# Mutating a nanobody against the MPN domain of Rpic_2712

The starting design was a 113-residue nanobody modelled against the MPN domain of Rpic_2712, a UPF0758 protein from Ralstonia pickettii.

Target: TFESAQSVKDFLRLTLGHRPHEVFACFFLDVRHRLIAWEELFRGTLTEARVYPREIAKRALHHNAAAVILAHNHPTGNTEPSESDVILTRELCRALAMLDVIVLDHMIVGRNHVYGFLEHGKM

Starting nanobody: DVQLQASGGGSVQAGGSLRLSCVASQNLSKLVEMGWYRQVPGSQRERVALIRQYVPIYAGSVEGRFTISRDNAKNSIYLQMNNLKPEDSAVYYCRAVNWSEYWGQGTQVTVSS

Backbone model:
Amino acid sequence: TFESAQSVKDFLRLTLGHRPHEVFACFFLDVRHRLIAWEELFRGTLTEARVYPREIAKRALHHNAAAVILAHNHPTGNTEPSESDVILTRELCRALAMLDVIVLDHMIVGRNHVYGFLEHGKM
Amino acid sequence: DVQLQASGGGSVQAGGSLRLSCVASQNLSKLVEMGWYRQVPGSQRERVALIRQYVPIYAGSVEGRFTISRDNAKNSIYLQMNNLKPEDSAVYYCRAVNWSEYWGQGTQVTVSS
Repeated sequence: TFESAQSVKDFLRLTLGHRPHEVFACFFLDVRHRLIAWEELFRGTLTEARVYPREIAKRALHHNAAAVILAHNHPTGNTEPSESDVILTRELCRALAMLDVIVLDHMIVGRNHVYGFLEHGKM
Repeated sequence: DVQLQASGGGSVQAGGSLRLSCVASQNLSKLVEMGWYRQVPGSQRERVALIRQYVPIYAGSVEGRFTISRDNAKNSIYLQMNNLKPEDSAVYYCRAVNWSEYWGQGTQVTVSS
């Protein structure tokens, strides 16, 4: 059960931190932020064409999620978000808000660090 | 912890207007949602209006009469309440969400006939 941003970061570092390719994944959470499901949604080179808000929305509705946490790794180990990461995150927040689903955070996973969008005011 | 300070309540005759303010102790960009709920004695708090990221969401009973807005520079949200009705009388609470949920102290709104 995830009760803090740090516990999610610890999980992600162990799960995605050493992957040789980019992986985009989501945690689907209930109203109390308890984990319902964890899914790896996309593998390989991330592009806007491959991370569609409608596909994430479909999975969130499938799980009856109240909230999601977005995550992806940078195989290079650099955790700094790109402009594309910021734009995608905002588009996802907007799309999911219309479905009454909160994007609680977006985590970028490097080798030894995890960057949280919310704590850096990037949401 | 996020602290929220709500203000702007008061008494007004039906048809009047009030503007509520809520100041957060954190940059609003570090919150995923802020908004207003209200409660009459003996009832549960009900949603009035909120901004989820940049999307305003209104209860049907206030849509068209109330407007929620935010000012990131002042770490504040506002609720402009126009054409007030006696059934809008309640204690209004500001709520904010990040990984946790935070509530401000209530501010009383009283609308007389």

Numbering runs sequentially along each chain, without an antibody scheme. All structures, and all gains or losses in binding, were computed rather than measured.

In CDR1, Ser29 lay against the target's Gly121, and Val32 against its Ile102, Leu104 and Leu118. Framework Arg47 and CDR2's Arg52 formed salt bridges with target Asp100, while Gln53 and Val55 rested on the helix carrying Cys93, Arg94 and Ala97. Trp99 of CDR3 sat between the target's N-terminal helix and its strands.

Each step was made on, and compared with, the best design so far. Mutated residues are always the nanobody's, and the residues they touch are the target's.

## Step 1: Ile57Trp and Trp99Tyr

Tryptophan went in place of Ile57 in CDR2, which grazed Ala97, and tyrosine in place of Trp99, which packed on Ser4, Ala5, Val8, Ile69, Leu104, Asp105 and Met107. For this variant, the predicted strength of binding grew, and both mutations were kept.

Trp57 made no lasting contact. Tyr99 preserved tryptophan's hydrogen bond to Asp105 and backbone bond to His33, trading Leu104 and Met107 for Glu3 and Leu118. A smaller polar aromatic may fit better, though neither mutation was tested alone.

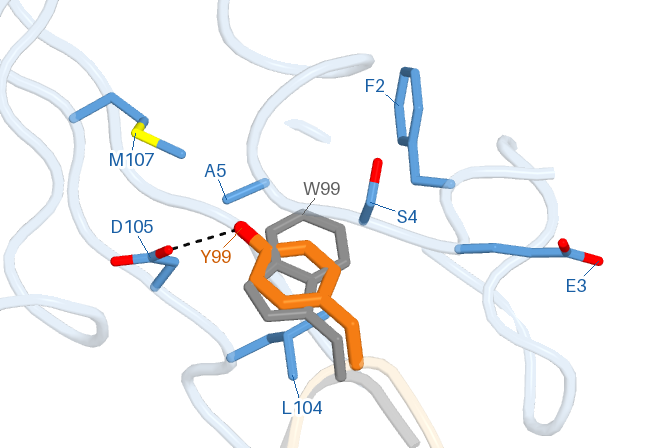
Trp99Tyr near target Ser4, Ala5 and Asp105, with the old side chain gray, the new one orange and target residues blue. The close-ups each come from a single predicted structure, whose polar contacts are dashed; the text counts only contacts that most of the models share.

## Step 2: Ser29Met and Ser100Thr

Methionine went in place of Ser29, beside Gly121, and threonine in place of CDR3's Ser100, which brushed Glu3. Predicted affinity held steady, and neither was kept. The larger side chains found no new partners, and Tyr99 lost contact with Ile69.

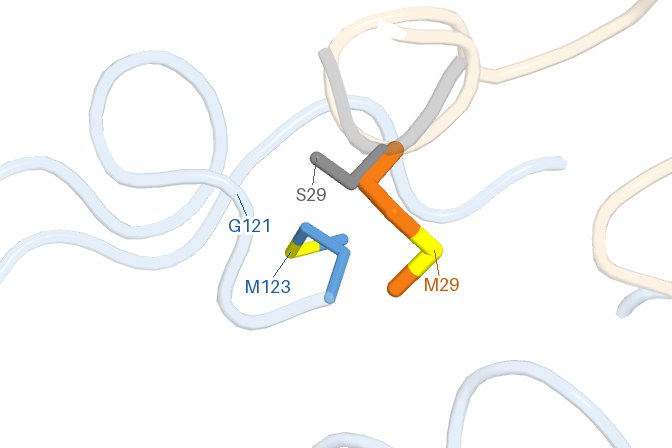
Ser29Met with target Gly121 and Met123.

## Step 3: Val55Trp

Tryptophan went in place of Val55, which packed on Arg94 and Ala97. The variant was predicted to underperform the best design so far and was dropped. The nanobody docked differently, with Trp55 against residues 2 to 5, Val8, Ile69 and Leu104. The indole probably favored that hydrophobic pocket over valine's spot on the helix.

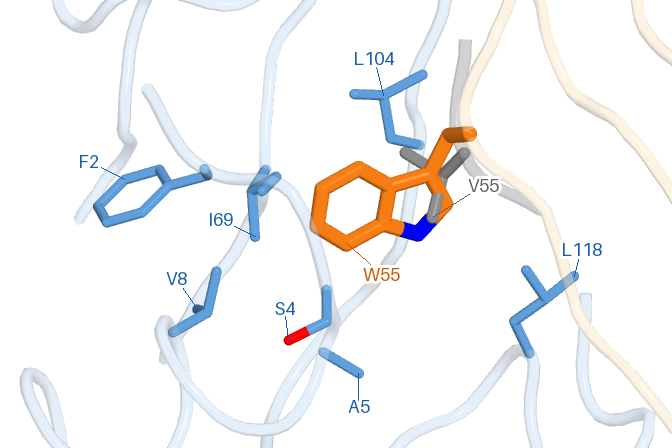
Val55Trp near target Phe2, Val8 and Ile69, with the old binder laid onto the new pose.

## Step 4: Tyr99Leu

Next came leucine in place of Tyr99, which filled the pocket around Ala5 and Ile69 and hydrogen-bonded to Asp105. Modelled binding strength shrank sharply, so tyrosine stayed. Leucine kept the His33 backbone bond and reached Leu104, but lost Glu3, Val8, Asp105 and Leu118. The pocket seems to need a ring with a hydrogen-bond donor, which tryptophan and tyrosine both offer.

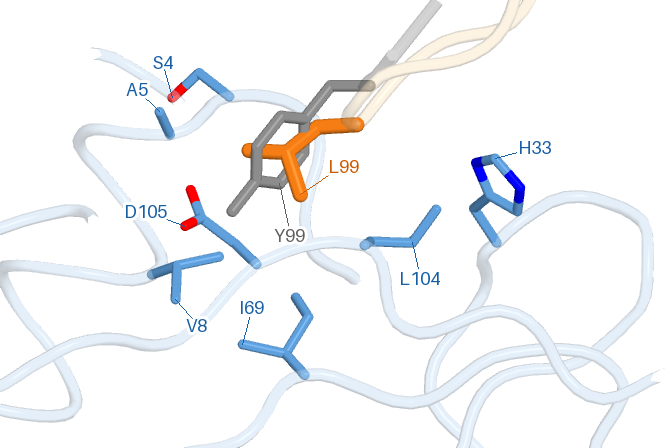
Tyr99Leu with target Ala5, His33, Ile69 and Asp105.

## Step 5: Val32Leu

Leucine went in place of Val32, on the hydrophobic patch of Ile102, Leu104 and Leu118. Expected affinity went down steeply, and valine stayed. Leu32 held those partners and added Met123, but Tyr99 lost Ile69. The longer side chain may have nudged the nanobody out of its seat.

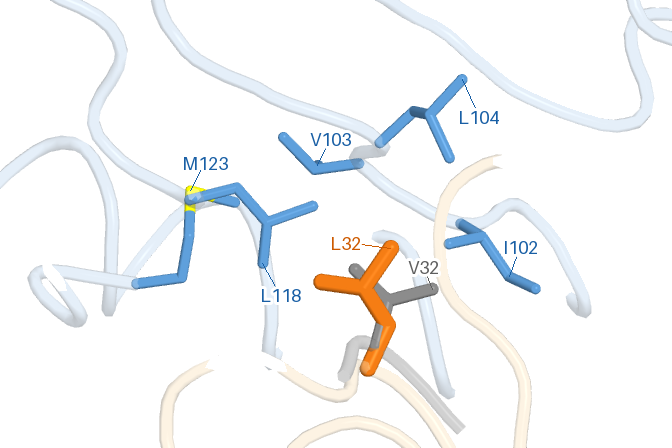
Val32Leu with target Ile102, Leu104, Leu118 and Met123.

## Step 6: Ser29Leu

With leucine in place of Ser29, the neighbor of Gly121, the design roughly matched the best so far in predicted binding and was set aside. Leu29 still met only Gly121, and the nanobody's Lys30 gained a contact with Glu119 to no evident benefit.

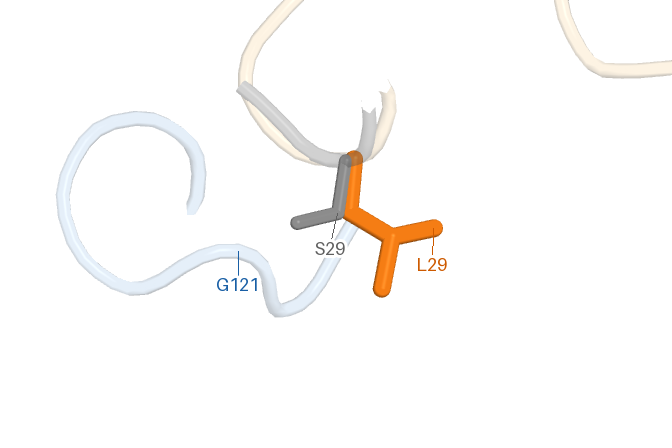
Ser29Leu with target Gly121.

## Step 7: Arg52Ala and Tyr54His

In CDR2, alanine went in place of Arg52, the salt-bridge partner of Asp100, and histidine in place of Tyr54, which packed on Met123 and hydrogen-bonded to its backbone. Predicted binding weakened greatly, and both were discarded. Ala52 had no stable partner, and His54 lay against Arg94 instead. Two polar anchors vanished together, so either could be responsible.

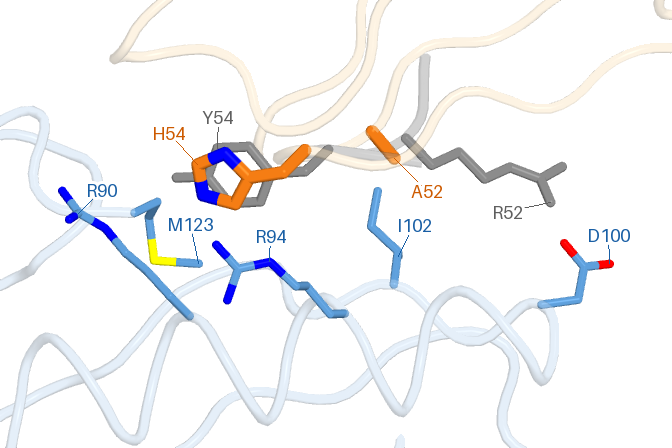
Arg52Ala and Tyr54His with target Arg94, Asp100 and Met123.

## Step 8: Val32Pro

Proline went in place of Val32, over Ile102, Leu104 and Leu118. Under this mutation, computed affinity went up, and it was carried forward. Pro32 packed on the two leucines, while the nanobody's Glu33 took over Ile102. Given leucine's result, the patch appears to prefer a compact residue, and proline may also stiffen CDR1.

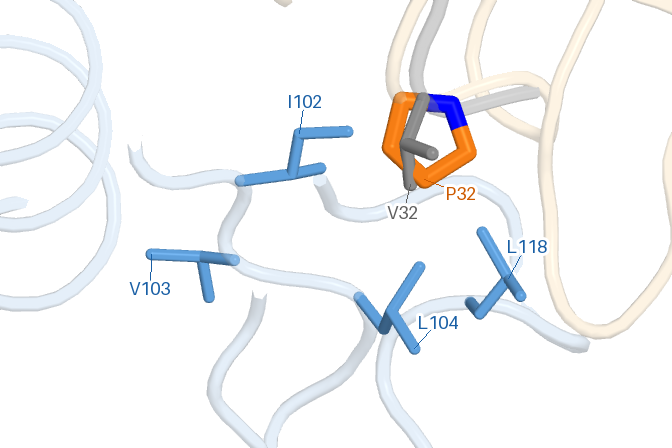
Val32Pro with target Ile102, Leu104 and Leu118.

## Step 9: Trp57Leu and Ser100Gly

Leucine went in place of Trp57 and glycine in place of Ser100, neither of which had a consistent contact. The pair was predicted to underperform the best design so far and was not adopted. Leu57 only skimmed Ala97 and Gly100 had no steady partner, so the contacts don't explain the loss.

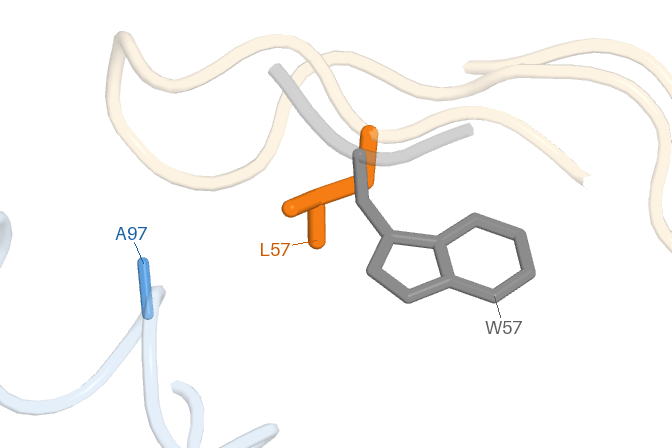
Trp57Leu with target Ala97.

## Step 10: Val97Ile

Isoleucine went in place of CDR3's Val97, which lightly touched His33 and Leu104. Modelled binding strength persisted, and valine stayed. The extra carbon added just a glancing contact with Ile102, apparently too little to matter.

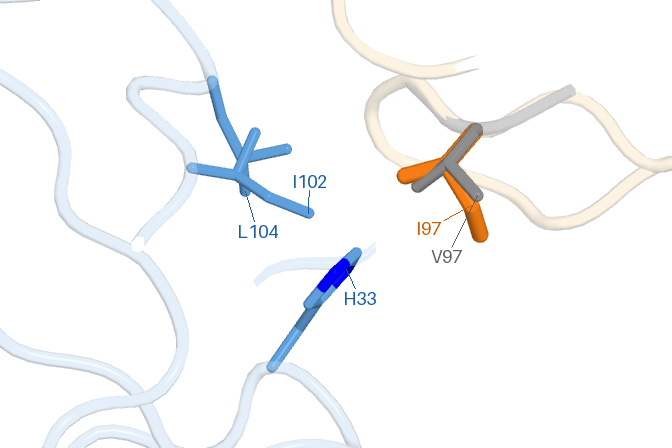
Val97Ile with target His33, Ile102 and Leu104.

## Step 11: Ser29Ile

Under isoleucine in place of Ser29, still against Gly121, predicted affinity was about unchanged, and serine remained. Like methionine and leucine, isoleucine reached only Gly121, which has no side chain and so probably offers little to bury.

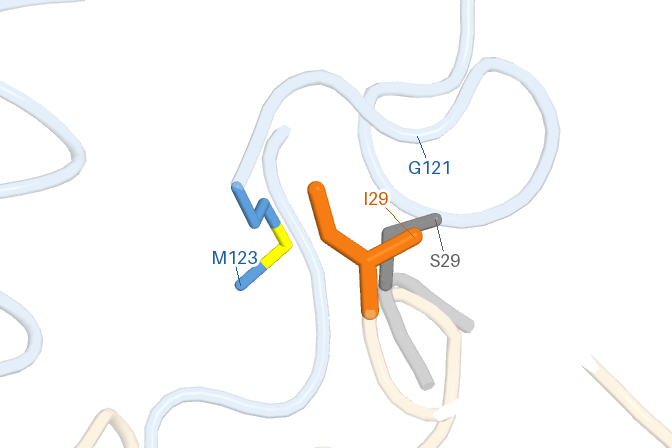
Ser29Ile with target Gly121 and Met123.

## Step 12: Gln53Asn, Trp57Leu and Ser100Gly

Asparagine went in place of Gln53, which packed on Cys93, along with leucine and glycine in place of the disengaged Trp57 and Ser100. This set was predicted to outperform the best design so far, and all three were carried forward.

Asn53 kept Cys93, packed on Val103 and hydrogen-bonded to its backbone. The nanobody's Arg52 gained a bond to the Ala97 backbone, and Tyr54 packed on Met123. Leu57 grazed Ala97 and Met98, while Gly100 stayed free. Those two mutations had fared worse without Asn53 in step 9, so asparagine earns the credit, likely because its shorter amide lines up with the target's backbone.

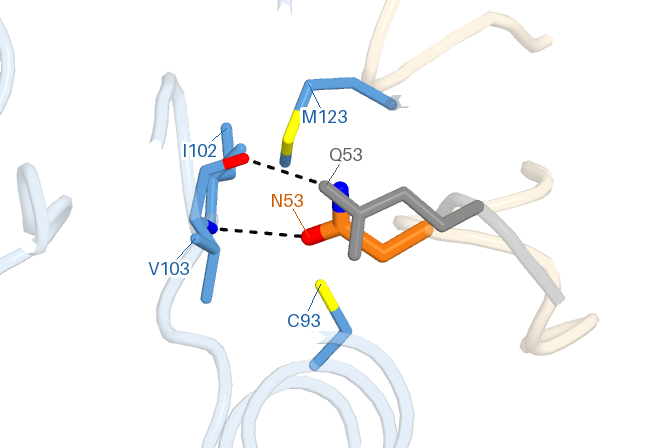
Gln53Asn with target Cys93, Val103 and Met123.

## Step 13: Arg52Ile and Tyr99Leu

Isoleucine went in place of Arg52, bonded to Ala97 and Asp100, and leucine in place of Tyr99, bonded to His33 and Asp105. Expected binding strength shrank drastically, and both were dropped. No reliable docked structure emerged, plausibly because neither replacement could engage its aspartate.

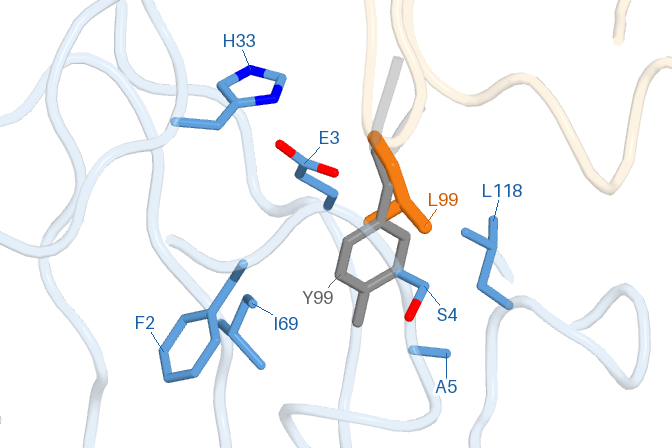
Tyr99Leu near target Ala5, His33 and Ile69, with the variant laid onto the earlier design's pose.

## Step 14: Leu31Ala, Asn98Gln and Tyr99Arg

Alanine went in place of CDR1's Leu31, which brushed Leu118, and glutamine in place of CDR3's Asn98, which brushed His33, Leu104 and Leu118. Arginine went in place of Tyr99 in the Asp105 pocket. Predicted affinity fell a long way, and none was kept. The nanobody could not be placed with confidence. Losing the aromatic ring is a likely cause, but the three effects can't be separated.

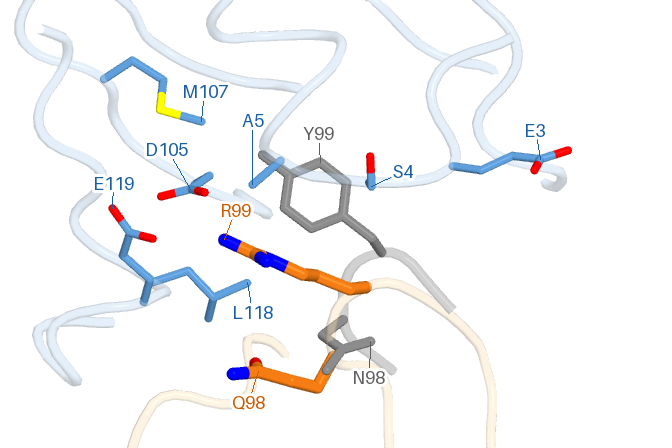
Tyr99Arg and Asn98Gln near target Ala5, Asp105 and Leu118, with the variant laid onto the earlier design's pose.

## Step 15: Arg52Leu

Leucine went in place of Arg52, which packed on Ala97, Asp100 and Ile102 and made polar bonds to the first two. The variant fell far short of the best design so far in computed binding, so arginine stayed. Leucine kept all three packing partners but neither bond, and the nanobody's Glu33 lost Ile102. That suggests arginine's charged tip matters more than its bulk.

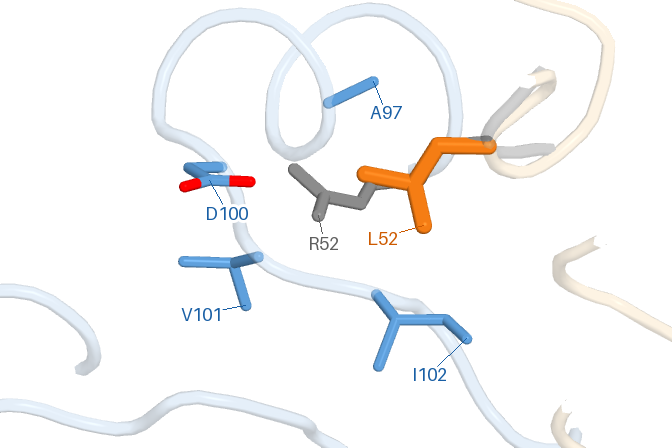
Arg52Leu with target Ala97, Asp100 and Ile102.

## Step 16: Asn53Val and Tyr54Phe

Valine went in place of Asn53 and phenylalanine in place of Tyr54, residues that bonded to the backbones of Val103 and Met123 respectively. Predicted binding strength shrank markedly, and both were discarded. Val53 kept only Cys93, Phe54 lost its hold, and the nanobody's Arg52 lost Ile102 and its Ala97 bond. Removing the amide and hydroxyl together probably loosened CDR2.

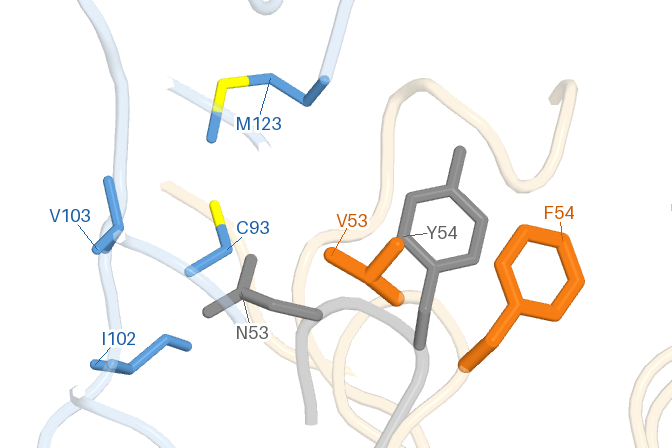
Asn53Val and Tyr54Phe with target Cys93, Val103 and Met123.

## Step 17: Asn53Leu

Under leucine in place of Asn53, which lay on Cys93 and bonded to Val103, modelled affinity went down heavily, and asparagine stayed. Leu53 merely brushed Arg90, Cys93, Arg94 and Met123. The nanobody's Arg52 lost its Ala97 bond, and Tyr54 let go of Met123. As leucine is similar in size, the amide seems to be what organizes this loop.

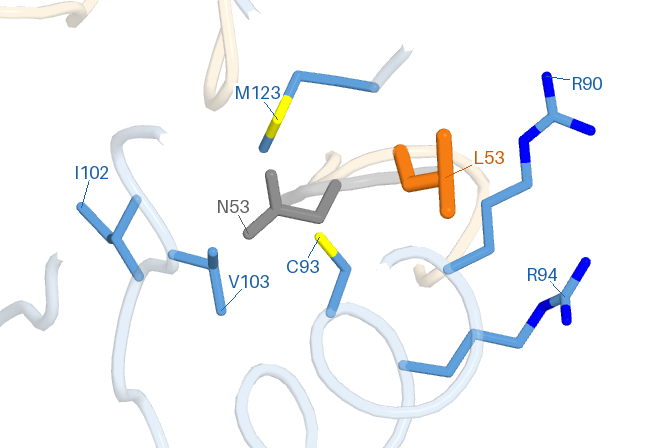
Asn53Leu with target Arg90, Cys93, Val103 and Met123.

## The resulting design

The best design overall came from step 12, carrying Pro32, Asn53, Leu57, Tyr99 and Gly100. It was predicted to bind far better than the start, with a confidently modelled interface.

Final nanobody: DVQLQASGGGSVQAGGSLRLSCVASQNLSKLPEMGWYRQVPGSQRERVALIRNYVPLYAGSVEGRFTISRDNAKNSIYLQMNNLKPEDSAVYYCRAVNYGEYWGQGTQVTVSS

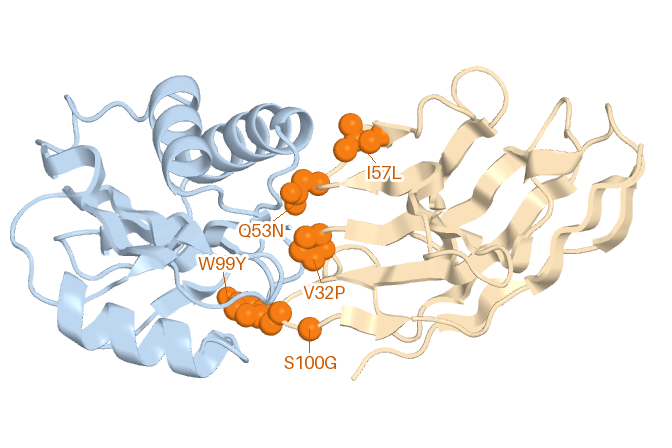
The final complex, with the target pale blue, the nanobody pale orange and side chains that differ from the start as orange spheres.

## What this target wants from a binder

The predictions favor an aromatic hydrogen-bond donor at nanobody position 99, facing target Asp105, and a compact residue such as proline at 32, over target Leu104 and Leu118. In CDR2 they favor precise polar contacts: Arg52 joining Arg47 on target Asp100, Asn53 bonding to the target's Val103 backbone, and probably Tyr54 bonding to that of Met123, though Tyr54 was never changed alone.

They argue against aliphatic replacements at nanobody positions 52, 53 and 99, leucine at 32 and tryptophan in place of Val55. Extra hydrophobic bulk at 29 or 97 was tolerated but brought no predicted gain.